# Fitting a helical minibinder to a DUF971 domain

A binder that settles on a protein surface has to displace water, cover nonpolar side chains closely and find partners for the polar groups it buries. Here that problem faced a 76-residue helical minibinder, and the surface was a mixture of strands, loops and a short helix on a DUF971 domain-containing protein from Dadabacteria bacterium.

Target sequence: MSVDIIKFELLNKNVLSILWSDSHLSYILTKDLRNSCPCATCRTAKKGFKKSLPILPSESYNIINSERVGKYALQFKWEDGHRTGIFSYVLLKKLCTCIECQN

Starting binder: NNGGSHLSKREVERRLRRLHRLAKEGRDDDELRAARRLRRQLRRAGKAKYRPTINILDAMIEMAEEERARRAAAAQ

In silico complex, binder last:
Amino acid sequence: MSVDIIKFELLNKNVLSILWSDSHLSYILTKDLRNSCPCATCRTAKKGFKKSLPILPSESYNIINSERVGKYALQFKWEDGHRTGIFSYVLLKKLCTCIECQN
Amino acid sequence: NNGGSHLSKREVERRLRRLHRLAKEGRDDDELRAARRLRRQLRRAGKAKYRPTINILDAMIEMAEEERARRAAAAQ
């Protein structure tokens, strides 16, 4: 059974909320979202000499625009100008911080 | 007294949904009070599975504190 996003919104500048069609409500740290950006540039930065997630300027973690991509992903524009990441629903669910999802 | 340091996942989800509503309504004092209480309970329980939820609560608390400070400064 596939699920869709019913509604998504920033609860505040640090927390994205997503209501799924199965009534699950996800809360995701925007910092975790940015650090998991799947675009080629971000994947390359994670593969470099860094063994841990990079620490970026605060504007890199501030979402200024968000939109649906088809019925399978969200795309975000970040305050530092980054906007190339397409976050699939699968990736978004992996980032969900709820106790059930983290098991 | 009761309910101690162990909360069911359903109860934690319900309290997070309330925090969500309080935040959207701009009720920063109520949000801060409720978020700090839940964070204390989860910290006291000490289980690794609560860490991501605690991180979310930290972010909610920080923002509610910033909003209170912003309002206080604007009211002068």

All structures and outcomes were computed rather than measured, with each effect judged by comparing predicted interfaces. Every candidate was made by swapping residues in the incumbent, the best binder up to that point, and was compared with it.

## The second helix and the region around target Ile99

The first candidate, Leu42 to Phe, could be thought of as a predicted downgrade to binding. Leu42, in the binder's second helix, had no steady contact with the target, and the variant could not be placed reliably. Contacts did not explain the loss, although the larger ring may have disturbed the binder's own packing.

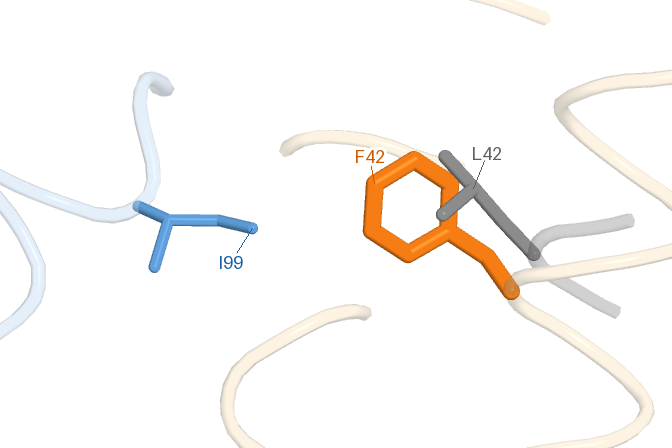
Leu42 to Phe is shown with target Ile99, with the old side chain gray, the new one orange and the target blue. These views use one predicted model apiece and draw its polar contacts as dashes; the text goes by what most predictions agree on, which may be fewer bonds.

There was reason to expect that Val12 to Met with Thr53 to His made binding far weaker. Val12 in the first helix had rested against target Ile99, while Thr53 in the third had hydrogen-bonded to the backbone of target Thr97. No dependable complex emerged. Both replacements were larger and may have crowded this region, but their effects could not be separated.

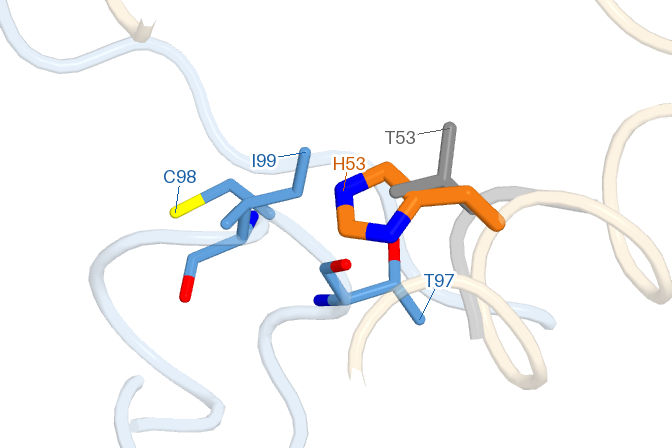
Thr53 to His is shown with target Thr97, Cys98 and Ile99, with the variant laid onto the earlier pose.

## The target's strands and their borders

The modeling suggested that Glu13 to Pro with Lys24 to Met loosened binding relative to the incumbent. Both sites lay in the first helix, where Glu13 had grazed target His24 and Leu25, and Lys24 had formed a salt bridge with target Glu9. The new arrangement was uncertain. Proline tends to break a helix and methionine cannot pair with a charge, so either swap could have been responsible.

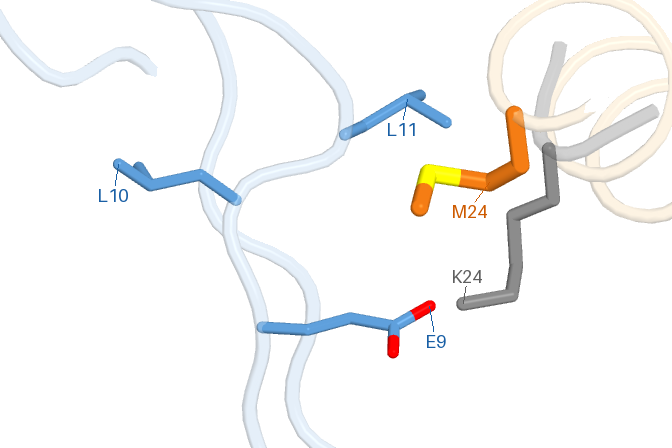
Lys24 to Met is shown with target Glu9, Leu10 and Leu11.

His20 to Leu and Met60 to Leu, applied together, yielded a looser predicted binder. From the first helix, His20 had hydrogen-bonded to target Glu9 and Tyr27 while lying against Leu11, Leu25 and Tyr27. Met60 had reached the same tyrosine from the third helix. Leucine cannot supply those side-chain hydrogen bonds, a plausible cost, though the double swap and an unresolved pose left the cause open.

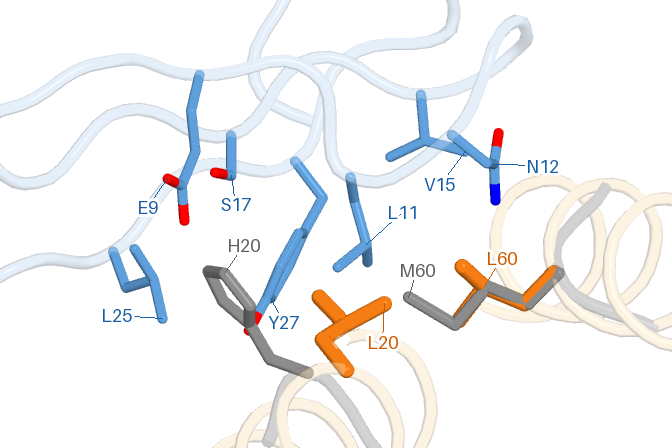
His20 to Leu and Met60 to Leu are laid onto the earlier pose, with target residues including Glu9, Leu11, Leu25 and Tyr27.

Per the model, Tyr50 to Asn with Asn55 to Val, both in the third helix, probably left recognition of the target about the same. Position 50 gave up its contact with target Ile99, while Val55 settled against target Leu29, which the asparagine had only brushed. The binder shifted: its Ala59 met target Leu11, Asn12 and Val15, but its Val12 left target Ile99 and its Leu16 left target Tyr27. Gains and losses apparently balanced, and neither swap was kept.

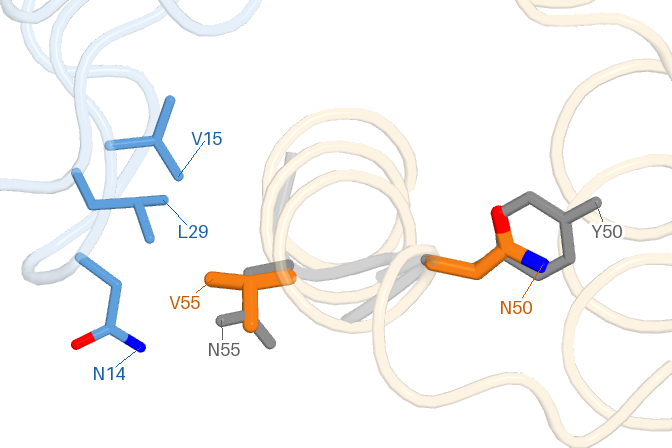
Asn55 to Val and Tyr50 to Asn are shown with target Asn14, Val15 and Leu29, with the old binder laid onto the new pose.

With Glu13 to Asp, the binder's predicted hold on the target loosened, and its position became uncertain. The swap kept the charge but shortened the side chain. Glutamate's marginal contacts with target His24 and Leu25 offered little explanation; aspartate's lower preference for helices may have mattered.

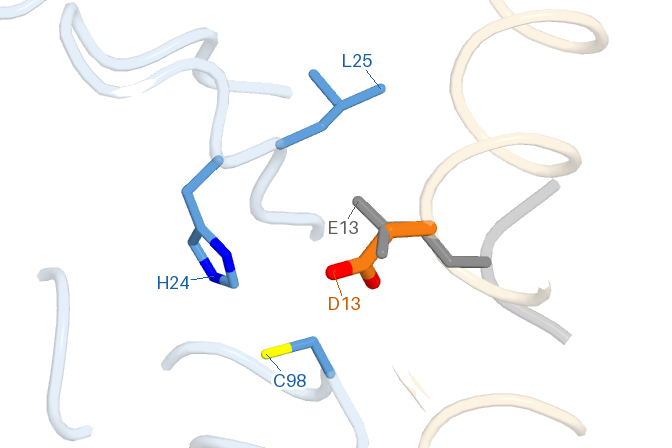
Glu13 to Asp is shown with target His24, Leu25 and Cys98.

Ala59 to Val with Met60 to Phe amounted to a downgrade in computed binding. On the third helix, Ala59 had lightly touched target Asn12, Asn14, Val15 and Leu29, and Met60 had leaned on target Tyr27. A branched side chain next to a rigid ring may have been too bulky for this surface, although there was no trustworthy structure to confirm it.

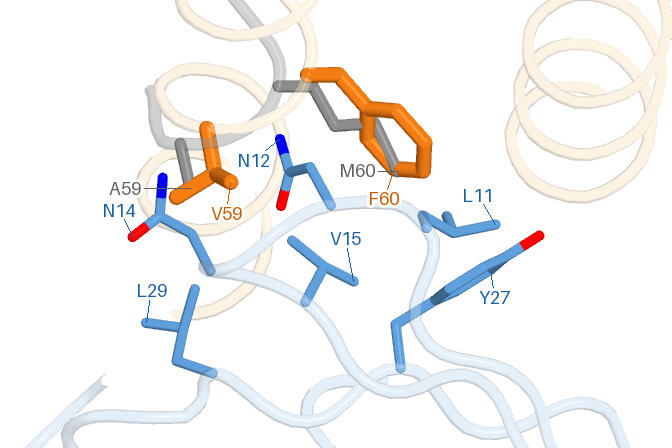
Ala59 to Val and Met60 to Phe are shown with target residues including Asn12, Val15, Tyr27 and Leu29.

## Along the binder's first helix

Glu13 to Tyr was expected to make binding weaker. An aromatic ring might in principle have extended the slight contact with target His24 and Leu25, but the candidate found no well-defined placement. Since aspartate had also fared worse, loss of charge could not alone account for the results at this position.

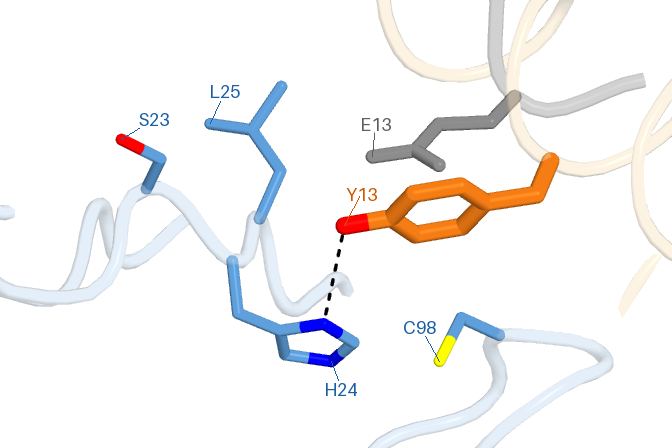
Glu13 to Tyr is shown with target Ser23, His24, Leu25 and Cys98.

The calculation suggested that Lys9 to Arg loosened binding compared with the incumbent. Lys9 had lain against target Ile99, a nonpolar partner with no use for its charge. Arginine's broad guanidinium group may have been harder to accommodate there, though its contacts could not be established.

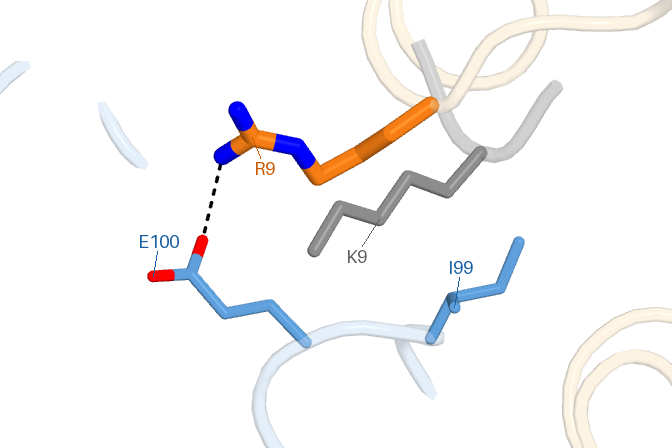
Lys9 to Arg is shown with target Ile99 and Glu100.

Ala23 to Tyr, applied to this binder, gave looser predicted binding. The alanine methyl group had sat against target Leu11. The variant had no reliable docking geometry, perhaps because a phenol ring needed more room than that close approach allowed.

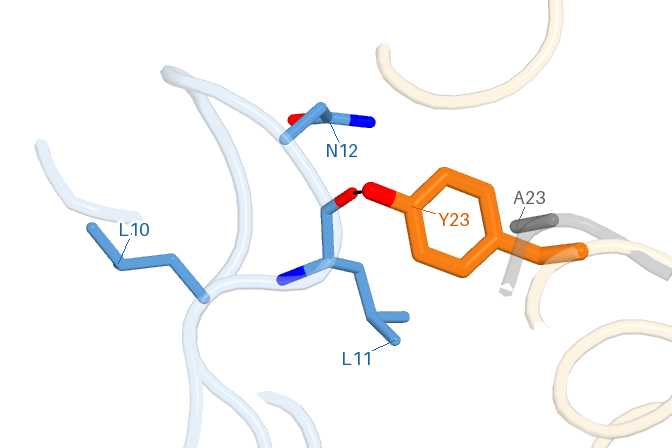
Ala23 to Tyr is shown with target Leu10, Leu11 and Asn12.

According to the model, Leu16 to Met probably enhanced recognition of the target, and by a large margin. Leu16 had contacted target Tyr27 and formed a backbone hydrogen bond to it. Met16 kept the packing without that bond, and binder Met60 lost its contact with the same ring. These contacts did not by themselves explain the gain, but flexible, unbranched methionine may have fitted the tyrosine better. This candidate replaced the starting design as the incumbent.

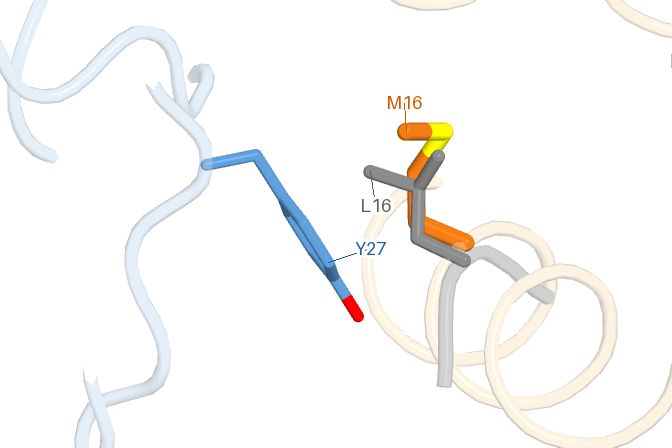
Leu16 to Met is shown with target Tyr27.

## The third helix and target Thr97

With Pro52 to Gln, the modeled hold on the target loosened. Both residues lay against target Thr97 and Gln102, so no lost partner accounted for the change. Proline's compact, rigid ring may have shaped this part of the third helix in a way that a flexible amide side chain could not.

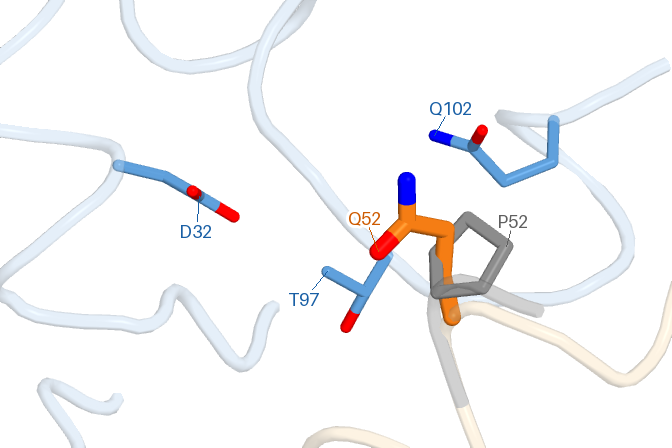
Pro52 to Gln is shown with target Asp32, Thr97 and Gln102.

Ile56 to Ala with Glu66 to Leu was best read as a severe downgrade to predicted binding. Ile56 had spanned target Val15, Tyr27, Ile28, Leu29 and Thr97, whereas alanine reached only Thr97. Position 66 lost a faint contact with target Lys13. Binder Thr53 gained a backbone-to-backbone hydrogen bond with target Thr97, and binder Met60 returned to target Tyr27, without making up the difference. Lost nonpolar packing at position 56 seemed the likelier cause, although that swap was not tested alone.

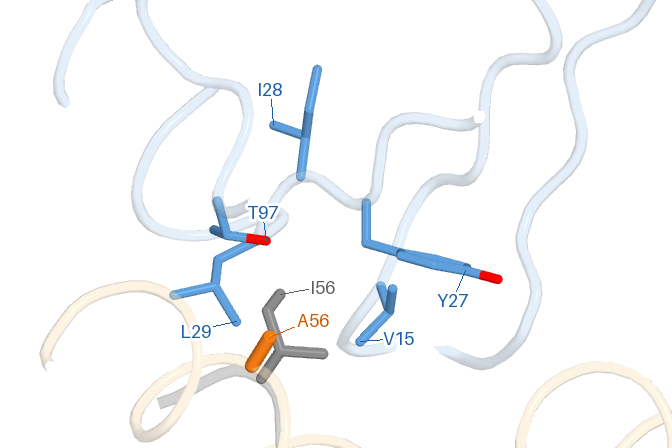
Ile56 to Ala is shown with target Val15, Tyr27, Ile28, Leu29 and Thr97.

There were grounds to expect that Pro52 to Glu made binding much weaker. Proline's fit against target Thr97 and Gln102 gave way to a complex too uncertain to interpret. As with glutamine, the ring was gone, and a negative charge in the neighborhood of target Asp32 may have added a further penalty.

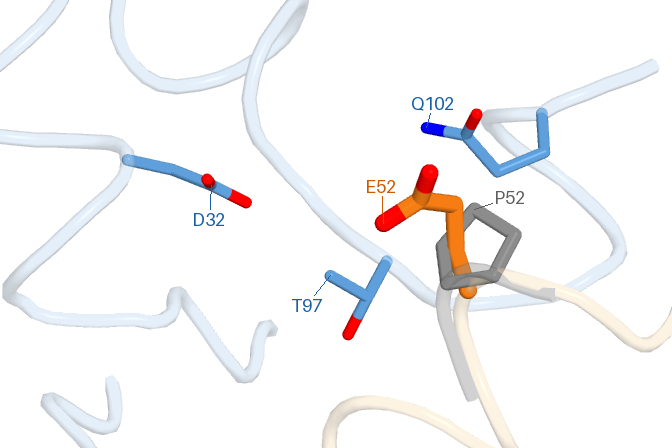
Pro52 to Glu is shown with target Asp32, Thr97 and Gln102.

## The target's terminal helix and the neighboring strands

The modeled complex suggested that Lys9 to Ala with Glu25 to Leu tightened binding relative to the incumbent. Ala9 preserved the contact with target Ile99, and binder position 25 had no steady partner before or after. A methyl group may have sufficed beside the isoleucine, or either swap may have steadied the first helix; the contacts did not settle the matter. Both swaps joined Met16 in the new incumbent.

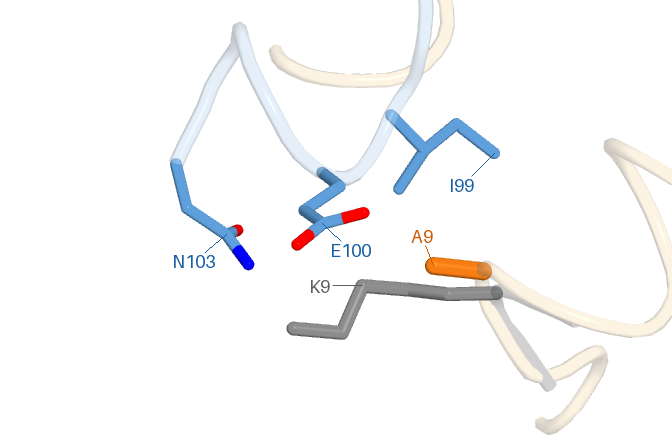
Lys9 to Ala is shown with target Ile99, Glu100 and Asn103.

Applying Leu38 to Tyr and Ala59 to Gly yielded a looser binder in the prediction. Position 38, in the second helix, made no lasting target contact in either form. The Gly59 backbone hydrogen-bonded to target Asn14, and binder Glu31 gained a bond to target Asn12. However, binder Thr53 lost its bond to target Thr97, binder Met63 left target Lys13, and binder Met60 left target Leu11, its partner in the incumbent. The new polar contacts apparently did not repay those losses, and glycine may also have weakened the third helix.

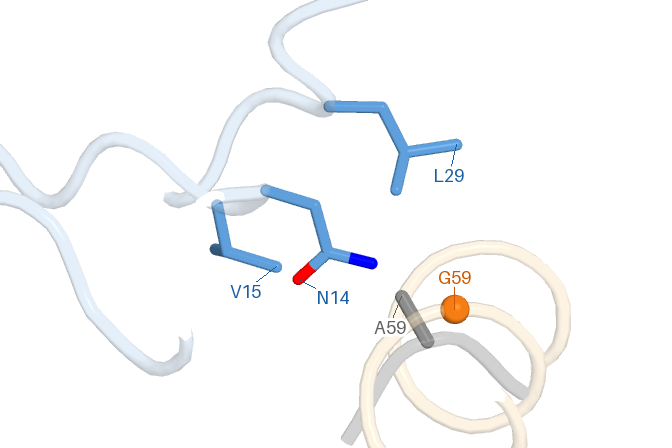
Ala59 to Gly is shown with target Asn14, Val15 and Leu29.

Per the model, Asn55 to His with Ile56 to Leu probably impaired recognition severely. Histidine, like asparagine, only skimmed target Leu29. Leu56 retained target Val15, Tyr27 and Thr97 but lost Ile28 and Leu29, and binder Met60 parted from target Leu11. Leucine and isoleucine are isomers, so the result hinted that branching mattered as well as size, though a cost from histidine could not be excluded.

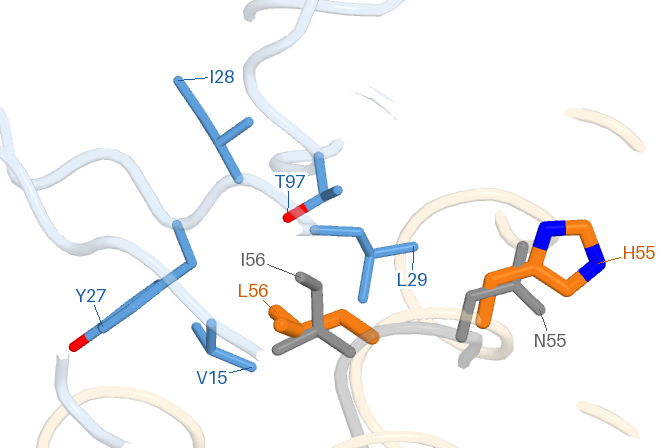
Ile56 to Leu and Asn55 to His are shown with target Val15, Tyr27, Ile28, Leu29 and Thr97.

With Glu13 to Leu and Lys49 to Arg, the computed hold on the target loosened. In the incumbent, Glu13 lay near the like charge of target Glu100, and leucine replaced that pairing with a packing contact. On the third helix, Lys49 had rested against target Ile99 and Gln102, whereas arginine only grazed them and Asn103. That loss may have outweighed any relief of repulsion, but every earlier candidate lacking Glu13 had also fared worse.

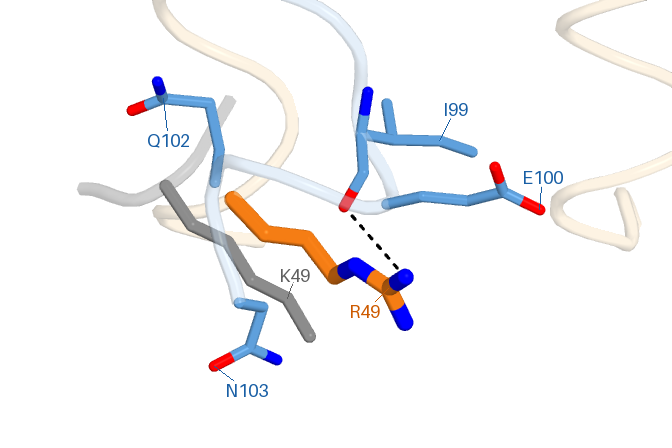
Lys49 to Arg is shown with target Ile99, Glu100, Gln102 and Asn103.

Arg17 to Phe with Ala23 to Phe, both in the first helix, counted as a large predicted downgrade to binding. Phe17 still met target Leu25 but could not reproduce arginine's hydrogen bond to the backbone of target Ser23. Phe23 stayed against target Leu11, while binder Met60 moved from that leucine to target Tyr27. The missing bond may have contributed, as may bulk at position 23, consistent with the earlier tyrosine swap.

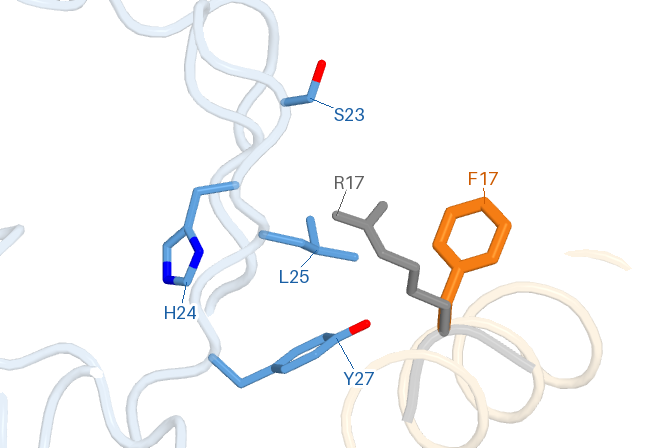
Arg17 to Phe is shown with target Ser23, His24, Leu25 and Tyr27.

## The whole interface

The best design carried Lys9 to Ala, Leu16 to Met and Glu25 to Leu. Its interface was modeled with confidence, and its predicted binding was far better than that of the starting binder.

Final binder: NNGGSHLSAREVERRMRRLHRLAKLGRDDDELRAARRLRRQLRRAGKAKYRPTINILDAMIEMAEEERARRAAAAQ

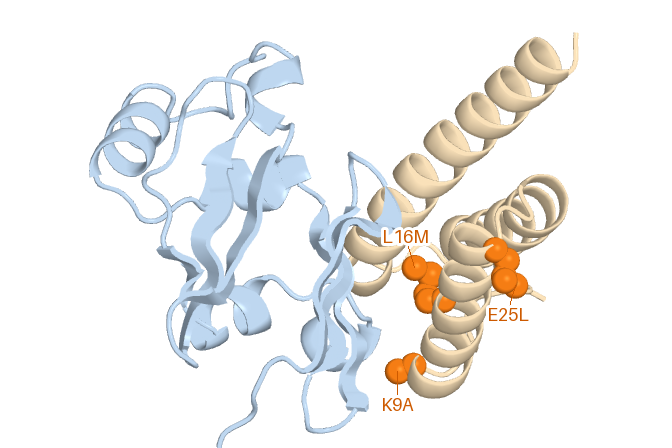
The final complex is shown with the target pale blue, the binder pale orange and the side chains that differ from the start as orange spheres.

The predictions favored a binder that laid its first and third helices across the target's strands and terminal region. On the first helix, the clearest preference was for flexible methionine at position 16 against target Tyr27. Small alanine suited position 23 against target Leu11, and Ala9 beside target Ile99 was favored in combination with binder Leu25. The best design also kept Arg17 bonded to the backbone of target Ser23, His20 bonded to target Glu9 and Tyr27, and Lys24 paired with target Glu9, although these polar residues were tested only in double swaps.

On the third helix, the predictions favored rigid Pro52 against target Thr97 and Gln102. Paired swaps further pointed to branched, nonpolar Ile56 bridging the target's strands and Thr97, a small hydrogen-bonding threonine at position 53, and Lys49 against target Ile99 and Gln102. They argued against aromatic bulk at binder position 23, arginine at 9, glutamine and especially glutamate at 52, and the tested replacements of Glu13 and Leu42, even though those two residues made little or no direct contact.